# Editing an antibody against a heavy-metal-associated domain

An asparagine projects from a helix of the target, a heavy-metal-associated domain-containing protein from a Thermoleophilia bacterium. The starting antibody Fv gathers CDR-H1 and CDR-H2 around it, while CDR-H3 runs along a neighboring strand.

Target: MRESIQLHEIRCERCVNRLATALAPIKGLVEARVEMGTSSIIVEYAEGSQAEVNEAIKKAGFAVLDRFELPSTSTGTSVPVPG

Starting design: VH: EVQLVESGGGLVQPGGSLRLSCAASGFSLEYYYMHWVRQAPGKGLEWVAYIQPDLGKISYADSVKGRFTISADTSKNTAYLQMNSLRAEDTAVYYCARDDPHYLLEFIIDYWGQGTLVTVSS VL: DIQMTQSPSSLSASVGDRVTITCRASQSIGKRLAWYQQKPGKAPKLLIYSASSLESGVPSRFSGSRSGTDFTLTISSLQPEDFATYYCQQSSLSGATFGQGTKVEIK

Predicted complex (target, then binder):
Amino acid sequence: MRESIQLHEIRCERCVNRLATALAPIKGLVEARVEMGTSSIIVEYAEGSQAEVNEAIKKAGFAVLDRFELPSTSTGTSVPVPG
Amino acid sequence: EVQLVESGGGLVQPGGSLRLSCAASGFSLEYYYMHWVRQAPGKGLEWVAYIQPDLGKISYADSVKGRFTISADTSKNTAYLQMNSLRAEDTAVYYCARDDPHYLLEFIIDYWGQGTLVTVSS
Amino acid sequence: DIQMTQSPSSLSASVGDRVTITCRASQSIGKRLAWYQQKPGKAPKLLIYSASSLESGVPSRFSGSRSGTDFTLTISSLQPEDFATYYCQQSSLSGATFGQGTKVEIK
Repeated sequence: MRESIQLHEIRCERCVNRLATALAPIKGLVEARVEMGTSSIIVEYAEGSQAEVNEAIKKAGFAVLDRFELPSTSTGTSVPVPG
Repeated sequence: EVQLVESGGGLVQPGGSLRLSCAASGFSLEYYYMHWVRQAPGKGLEWVAYIQPDLGKISYADSVKGRFTISADTSKNTAYLQMNSLRAEDTAVYYCARDDPHYLLEFIIDYWGQGTLVTVSS
Repeated sequence: DIQMTQSPSSLSASVGDRVTITCRASQSIGKRLAWYQQKPGKAPKLLIYSASSLESGVPSRFSGSRSGTDFTLTISSLQPEDFATYYCQQSSLSGATFGQGTKVEIK
């Protein structure tokens, strides 16, 4: 599952470090990056990992404002990226 | 403007020591993974070490463990690589590099310094 | 430790050729692989991150793909400015391991 999760509020690199620390142990987490302009994170994870992702966000000190599903990237078999 | 300026390279005999510096400007290095990556003449890139000062995280490549020490002085916005017990195979250009913090599970290097040459020779 | 085996170590090509460079990880790294371009006397420049994502400002003739632990960088139509050395890098937080590089030379 791949989604965008809008958080209240990502303002600094220290906030980013807290997210990184909390998310790093999650084995099912494939992608995690910060979109500073929208105060959101982009995550991709295995279906069994959603609870861990939610707990990590809470542990990092963030409240979820909104979330929506994104188109998934390749999941274990490659598809050539269109040029 | 982000800049990384390496210094401290030079000629040293085997078994000797050098300390490299990476002066950062345009950002506070305290909140970044800072890397040292080296490149022997005519050879490929070899990751050496990283430090993240705020998180207290440090790691070394096996080839330098026990001989090199990475550190940072956040008040000077500078990272260091103390290189001891130098060998001929440590001869390389040493780059300081900044990790892009927005990739939370990855090291994606967005800025590199110009490099400083270390030559280990009799 | 994760080792990255890159091939070929060099190749000769003409402008307009399709060029393919491969990199194999010694164990699973998921999509955590980046591709860099380096020209003589310059620091490397990021091209591809997360196996297949194009960095901003990089021409669309560059593409990346993954099959298990095998990763491929493709240049669909080689341009004069593409003659350089290319490196893969496993980008996981265990350490930033590079492949040995592929030098792309003018035929």

All structures and binding effects here are predictions, and nothing has been measured. Antibody residues carry H: or L: for the heavy or light chain and are numbered sequentially along each. Target residues, such as that asparagine, N17, have no prefix. Each design is made from and compared with the incumbent, the best design so far.

## H:S28T and H:H102M

What comes of H:S28T in CDR-H1 with H:H102M in CDR-H3? Predicted affinity rises, and this design becomes the incumbent. H:M102 keeps the histidine's backbone hydrogen bond to V34 and its contacts with V34 and M36, and also reaches V16. A flexible, nonpolar chain plausibly suits this greasy patch. Position H:28 makes no steady contact before or after, but the edits come together and the pose shifts, so the credit is uncertain.

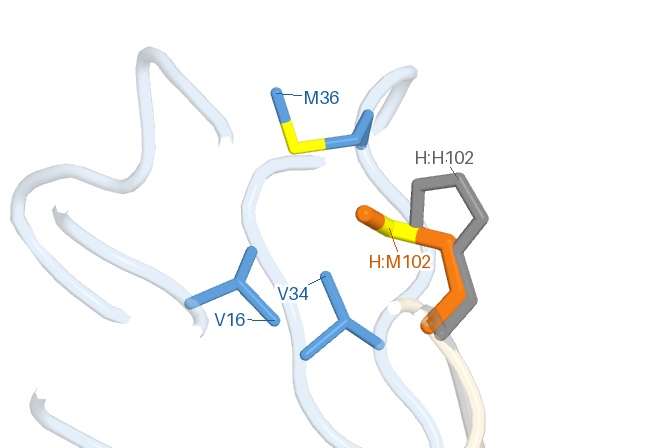
H:H102M beside V16, V34 and M36, with the old side chain gray, the new one orange and target residues blue, as in all close-ups. Only one of the repeated predictions is pictured each time, with dashes for its possible hydrogen bonds; the description keeps to bonds found in a majority of the models.

## H:M102G and H:Y103E

How do H:M102G and H:Y103E fare together? Predicted affinity falls sharply, and the antibody cannot be placed reliably. Glycine removes the side chain covering V16, V34 and M36, while glutamate replaces the ring lying against R33. Either loss could be responsible.

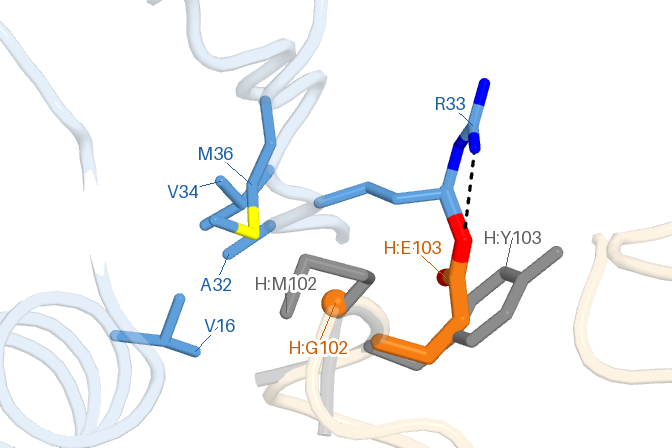
H:M102G and H:Y103E with V16, R33, V34 and M36.

## H:D54V and L:R32N

What about H:D54V in CDR-H2 with L:R32N in CDR-L1? The pair is computed to be very unfavorable, with no dependable pose. In the incumbent, H:D54 hydrogen-bonds to N17, which a valine side chain cannot do. L:R32 bonds to the backbone of L29, which the shorter asparagine may not reach.

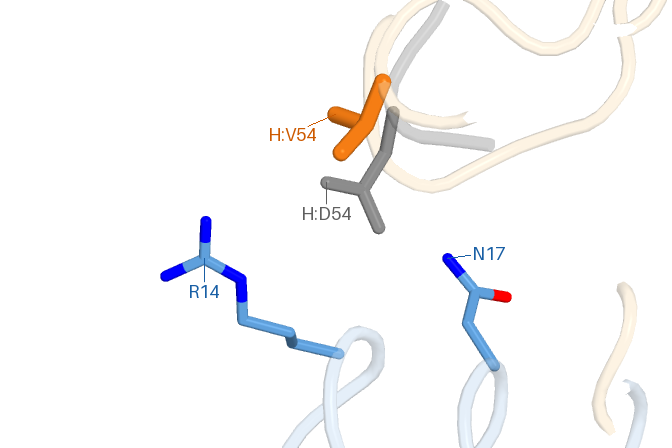
H:D54V, laid onto the earlier design's pose, near R14 and N17.

## H:L55V

What does H:L55V do in CDR-H2? It is expected to hurt a great deal. Leucine rests against N17, whereas valine only grazes N17 and T21. Both are nonpolar, so the likely problem is reach: valine is one carbon shorter.

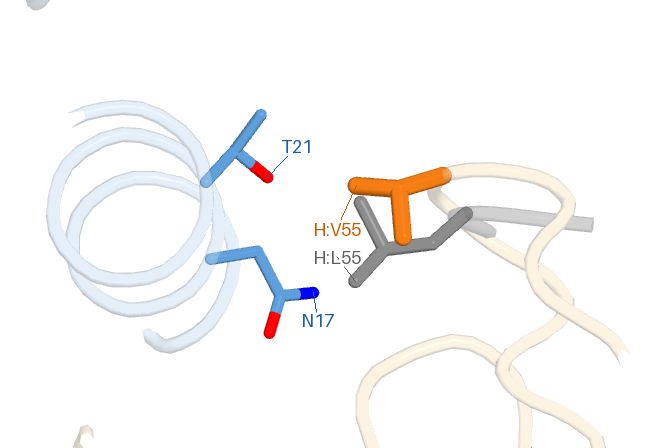
H:L55V beside N17 and T21.

## H:Y103D

How does H:Y103D play out next to R33? This design is a far poorer predicted binder, and its placement is uncertain. An acid might seem a natural partner for arginine, but the tyrosine lies against R33, offering a broad surface that the small aspartate presumably cannot replace.

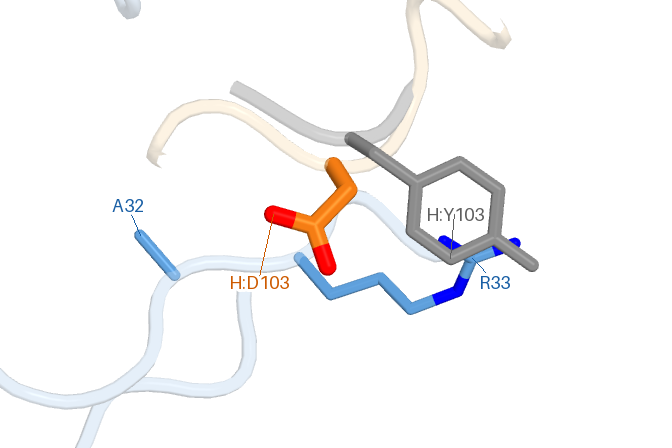
H:Y103D with A32 and R33.

## H:L104I and H:L105S

What follows from H:L104I and H:L105S in CDR-H3? Predicted affinity drops steeply, and no trustworthy pose emerges. H:L104 nestles among L19, A20, A32 and V34 and forms a backbone hydrogen bond with A32, while H:L105 covers L29 through A32. Isoleucine branches closer to the backbone and serine gives up nonpolar surface, so both may disturb the fit.

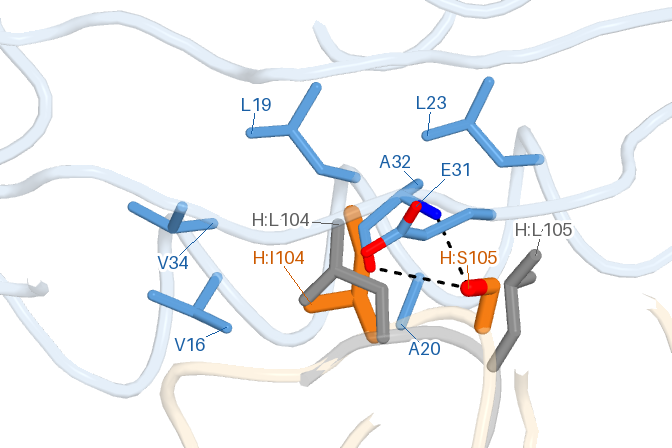
H:L104I and H:L105S with L19, A20, E31, A32 and V34.

## H:L105F

How does a ring fare in H:L105F? The edit is predicted to be harmful. Phenylalanine keeps L29, E31 and A32 and reaches L23 and A24, but loses V30, and neighboring H:L104 loses V34. The larger group seems to gain its new contacts by unsettling the loop.

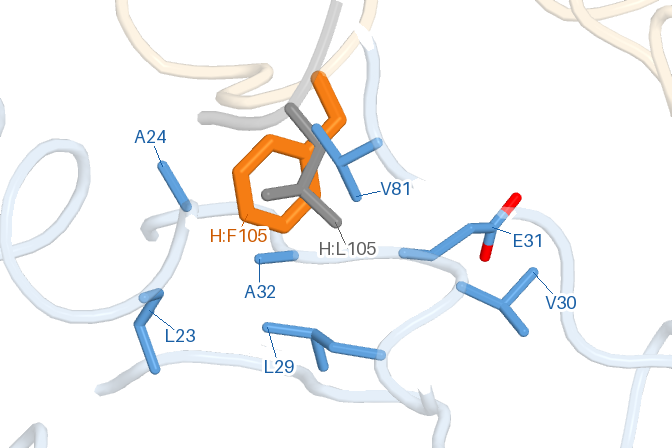
H:L105F with L23, A24 and L29 through A32.

## H:D54Y and H:Y103W

What happens with H:D54Y and H:Y103W? Predicted affinity falls a long way, and the pose shifts. H:Y54 leans on N17 instead of hydrogen-bonding to it, while H:W103 meets R33 as the tyrosine did. The lost bond is a plausible cause, though the bulkier tryptophan could contribute.

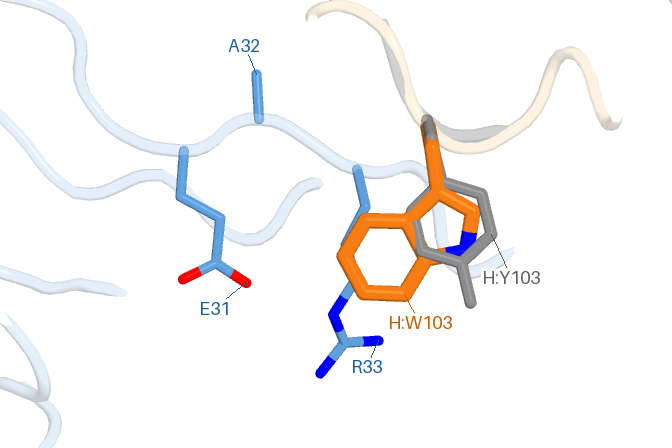
H:Y103W with E31, A32 and R33.

## H:L105W and L:S28T

Where do H:L105W and L:S28T lead? They are computed to be strongly unfavorable, leaving the pose unresolved. L:S28 has no steady contact in the incumbent, so suspicion falls on tryptophan crowding the leucine's place along L29 through A32. That would agree with the phenylalanine result.

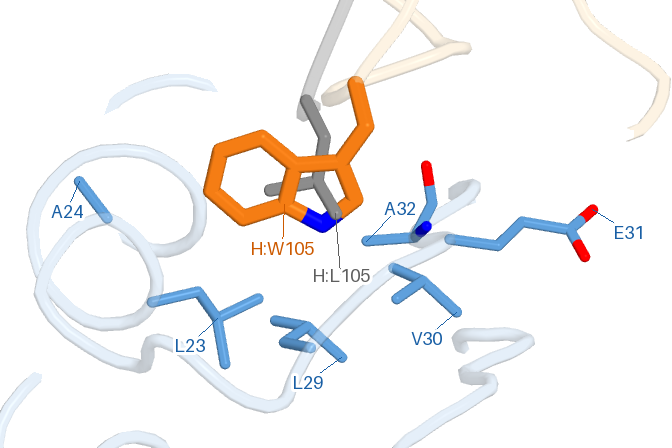
H:L105W with L23, A24 and L29 through A32.

## H:Y32H and H:L55V

What if H:Y32H in CDR-H1 accompanies H:L55V? The result is a poorer predicted binder than the incumbent. Histidine touches and hydrogen-bonds to E13 as tyrosine does, but H:V55 leaves N17 and only brushes T21. The setback is milder than with H:L55V alone, hinting that histidine offsets some of it.

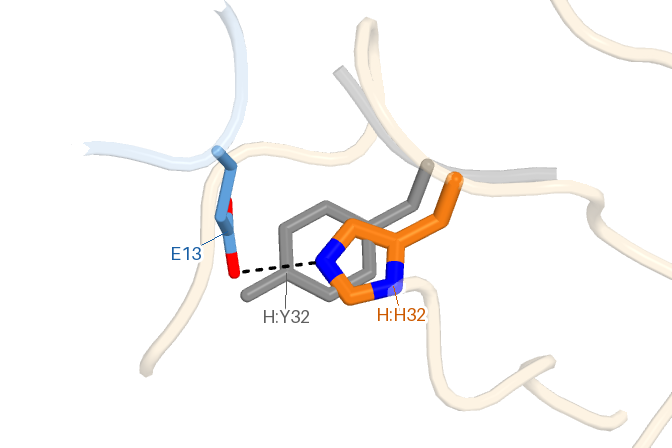
H:Y32H beside E13.

## H:Y31F

What is the effect of H:Y31F in CDR-H1? It is predicted to be helpful and joins the incumbent. Both rings lie against E13 and R14, and the hydrogen bond to N17 persists because it comes from the backbone. The contacts do not explain the gain, though the hydroxyl may have been costly to bury.

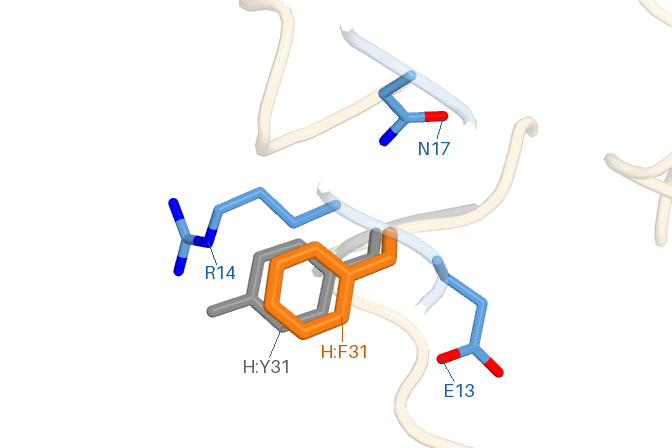
H:Y31F with E13, R14 and N17.

## H:D54Q

How does H:D54Q compare? Predicted affinity falls sharply. In the current incumbent, H:D54 forms a salt bridge with R14 as well as its bond to N17, and glutamine keeps only the latter. H:F31 also loses E13, and both H:Q52 and H:L55 lose N17, suggesting that the longer side chain displaces its neighbors.

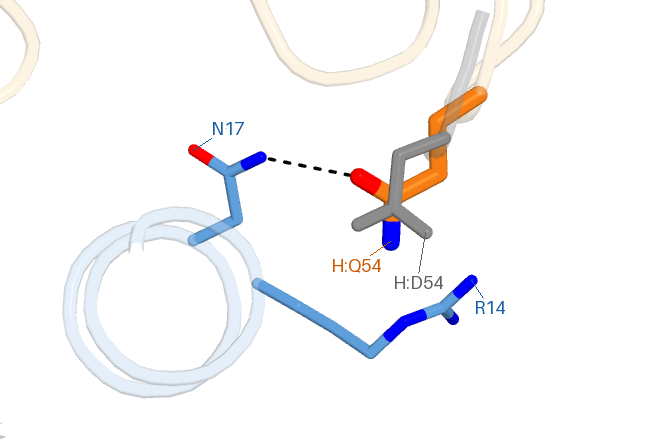
H:D54Q with R14 and N17.

## H:Y32A and H:Y103D

What do H:Y32A and H:Y103D do together? They are expected to hurt badly, and no reliable pose is found. Alanine can supply neither the ring nor the hydrogen bond that meets E13. Since H:Y103D is already very unfavorable alone, this says little about alanine's share.

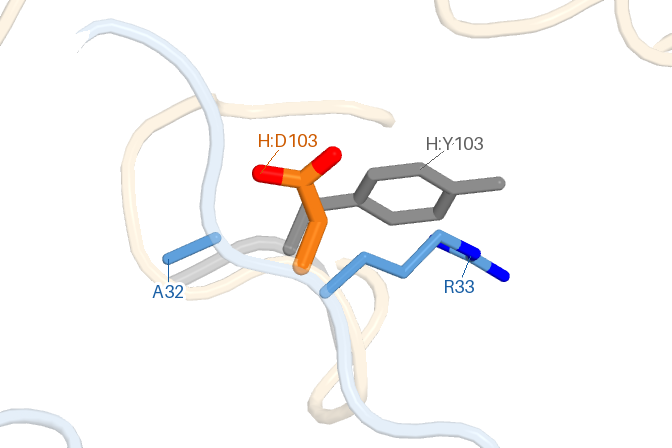
H:Y103D with A32 and R33.

## H:Y103V and H:L104V

What comes of two valines, H:Y103V and H:L104V? This is a much poorer predicted binder, with no settled placement. Valine suits strand-like backbones, but here it probably offers too little surface to R33 and too little reach toward L19, A20 and V34.

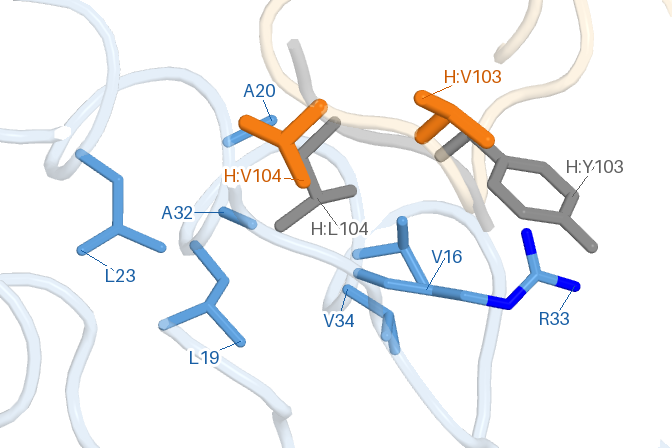
H:Y103V and H:L104V with L19, A20, A32, R33 and V34.

## H:F31L and H:L55G

How do H:F31L and H:L55G fare along the helix? The combination is predicted to be very harmful, and the pose is uncertain. Leucine replaces the flat ring against E13 and R14, and glycine removes the side chain resting on N17. The second change alone might suffice, given the result for H:L55V.

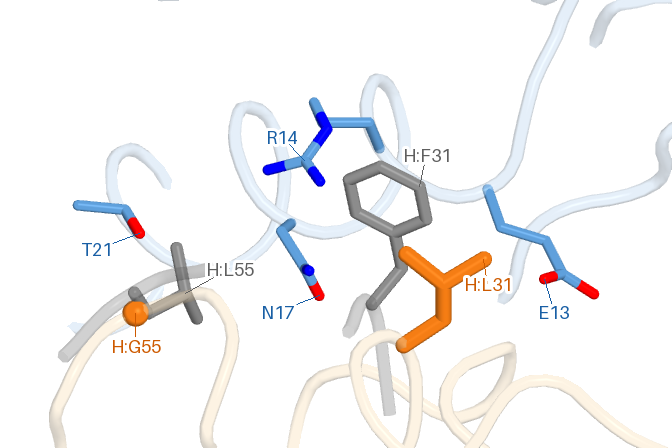
H:F31L and H:L55G with E13, R14, N17 and T21.

## H:Y32H and H:D54Q

What happens when H:Y32H is paired with H:D54Q? Predicted affinity falls far below the incumbent's. H:H32 holds on to E13, which H:P101 now touches too. H:Q54 bonds to N17 and lies against R14 without a salt bridge. Elsewhere H:Q52 loses its bond to N17, H:L104 loses L19 and H:L105 loses V30, so glutamine again appears to disturb the wider fit.

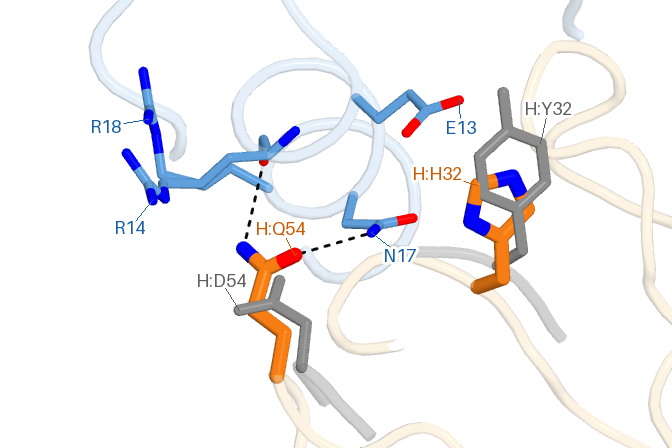
H:Y32H and H:D54Q with E13, R14 and N17.

## H:F31E and H:L104F

What about H:F31E with H:L104F? These edits are computed to be highly unfavorable, and the antibody has no dependable position. Glutamate could pair with R14, but it sacrifices the ring and brings negative charge near E13. Phenylalanine may overfill the leucine's niche among L19, A20, A32 and V34. Their effects cannot be separated.

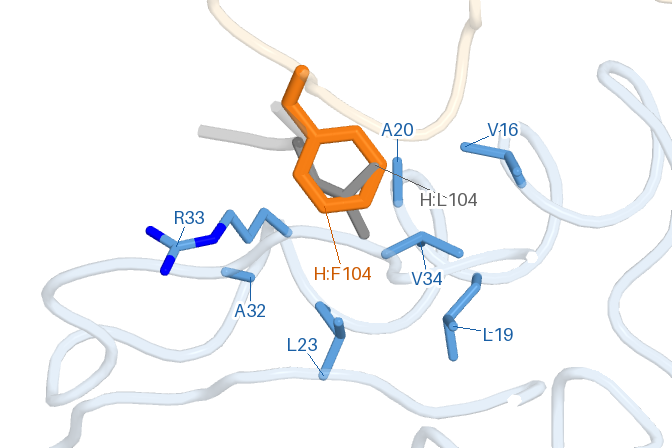
H:L104F with L19, A20, A32 and V34.

## H:Y32H and H:D54N

How does H:Y32H fare with H:D54N? Predicted affinity rises, and both edits enter the incumbent. H:H32 keeps the contact and hydrogen bond with E13, while H:N54 hydrogen-bonds to both R14 and N17. H:F31 now also rests on N17, and H:P101 on E13.

This design differs from the H:Y32H and H:D54Q design only in having asparagine for glutamine. Aspartate's length therefore seems to matter more than its charge, though neither edit is tested alone.

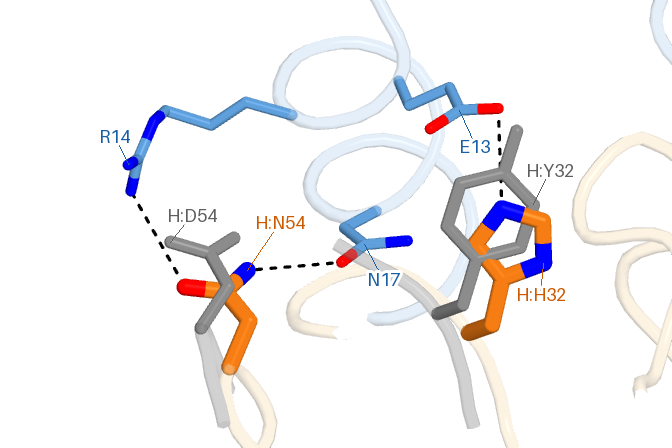
H:Y32H and H:D54N with E13, R14 and N17.

## The resulting design

Which design is best overall? It carries H:S28T, H:Y31F, H:Y32H, H:D54N and H:H102M. It is a far better predicted binder than the start, and its interface is modelled with confidence.

Final design: VH: EVQLVESGGGLVQPGGSLRLSCAASGFTLEFHYMHWVRQAPGKGLEWVAYIQPNLGKISYADSVKGRFTISADTSKNTAYLQMNSLRAEDTAVYYCARDDPMYLLEFIIDYWGQGTLVTVSS VL: DIQMTQSPSSLSASVGDRVTITCRASQSIGKRLAWYQQKPGKAPKLLIYSASSLESGVPSRFSGSRSGTDFTLTISSLQPEDFATYYCQQSSLSGATFGQGTKVEIK

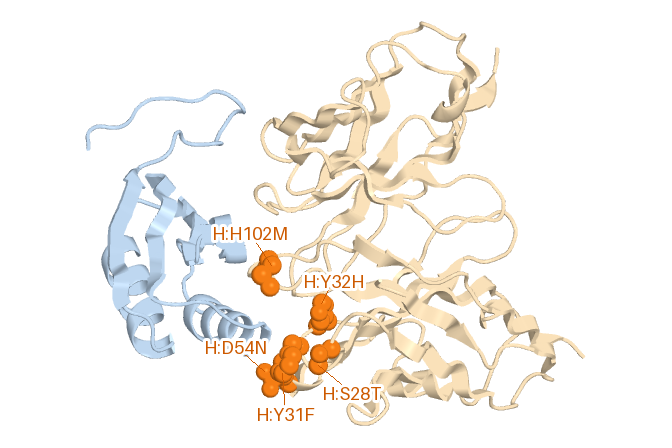
The whole final complex, with the target pale blue, the binder pale orange and side chains that differ from the start as orange spheres.

## What does this target want from a binder?

Along the helix bearing E13, R14 and N17, the predictions favor phenylalanine at H:31, a ring that can hydrogen-bond to E13 at H:32, a short polar side chain at H:54 and leucine's reach at H:55. H:Q52 adds a hydrogen bond to N17. The light chain's final contribution is a hydrogen bond from L:K31 to T73.

Along the strand, they favor CDR-H3 backbone bonds to A32 and V34, flanked by closely fitting side chains: methionine at H:102, tyrosine against R33 at H:103, and leucines at H:104 and H:105.

They disfavor lengthening H:54, shortening H:55, placing an acid at H:103 and enlarging H:105. Replacements for H:L104 also fare poorly, though only ever alongside other edits. Matching size and shape appears to count for more here than adding bulk or opposite charge.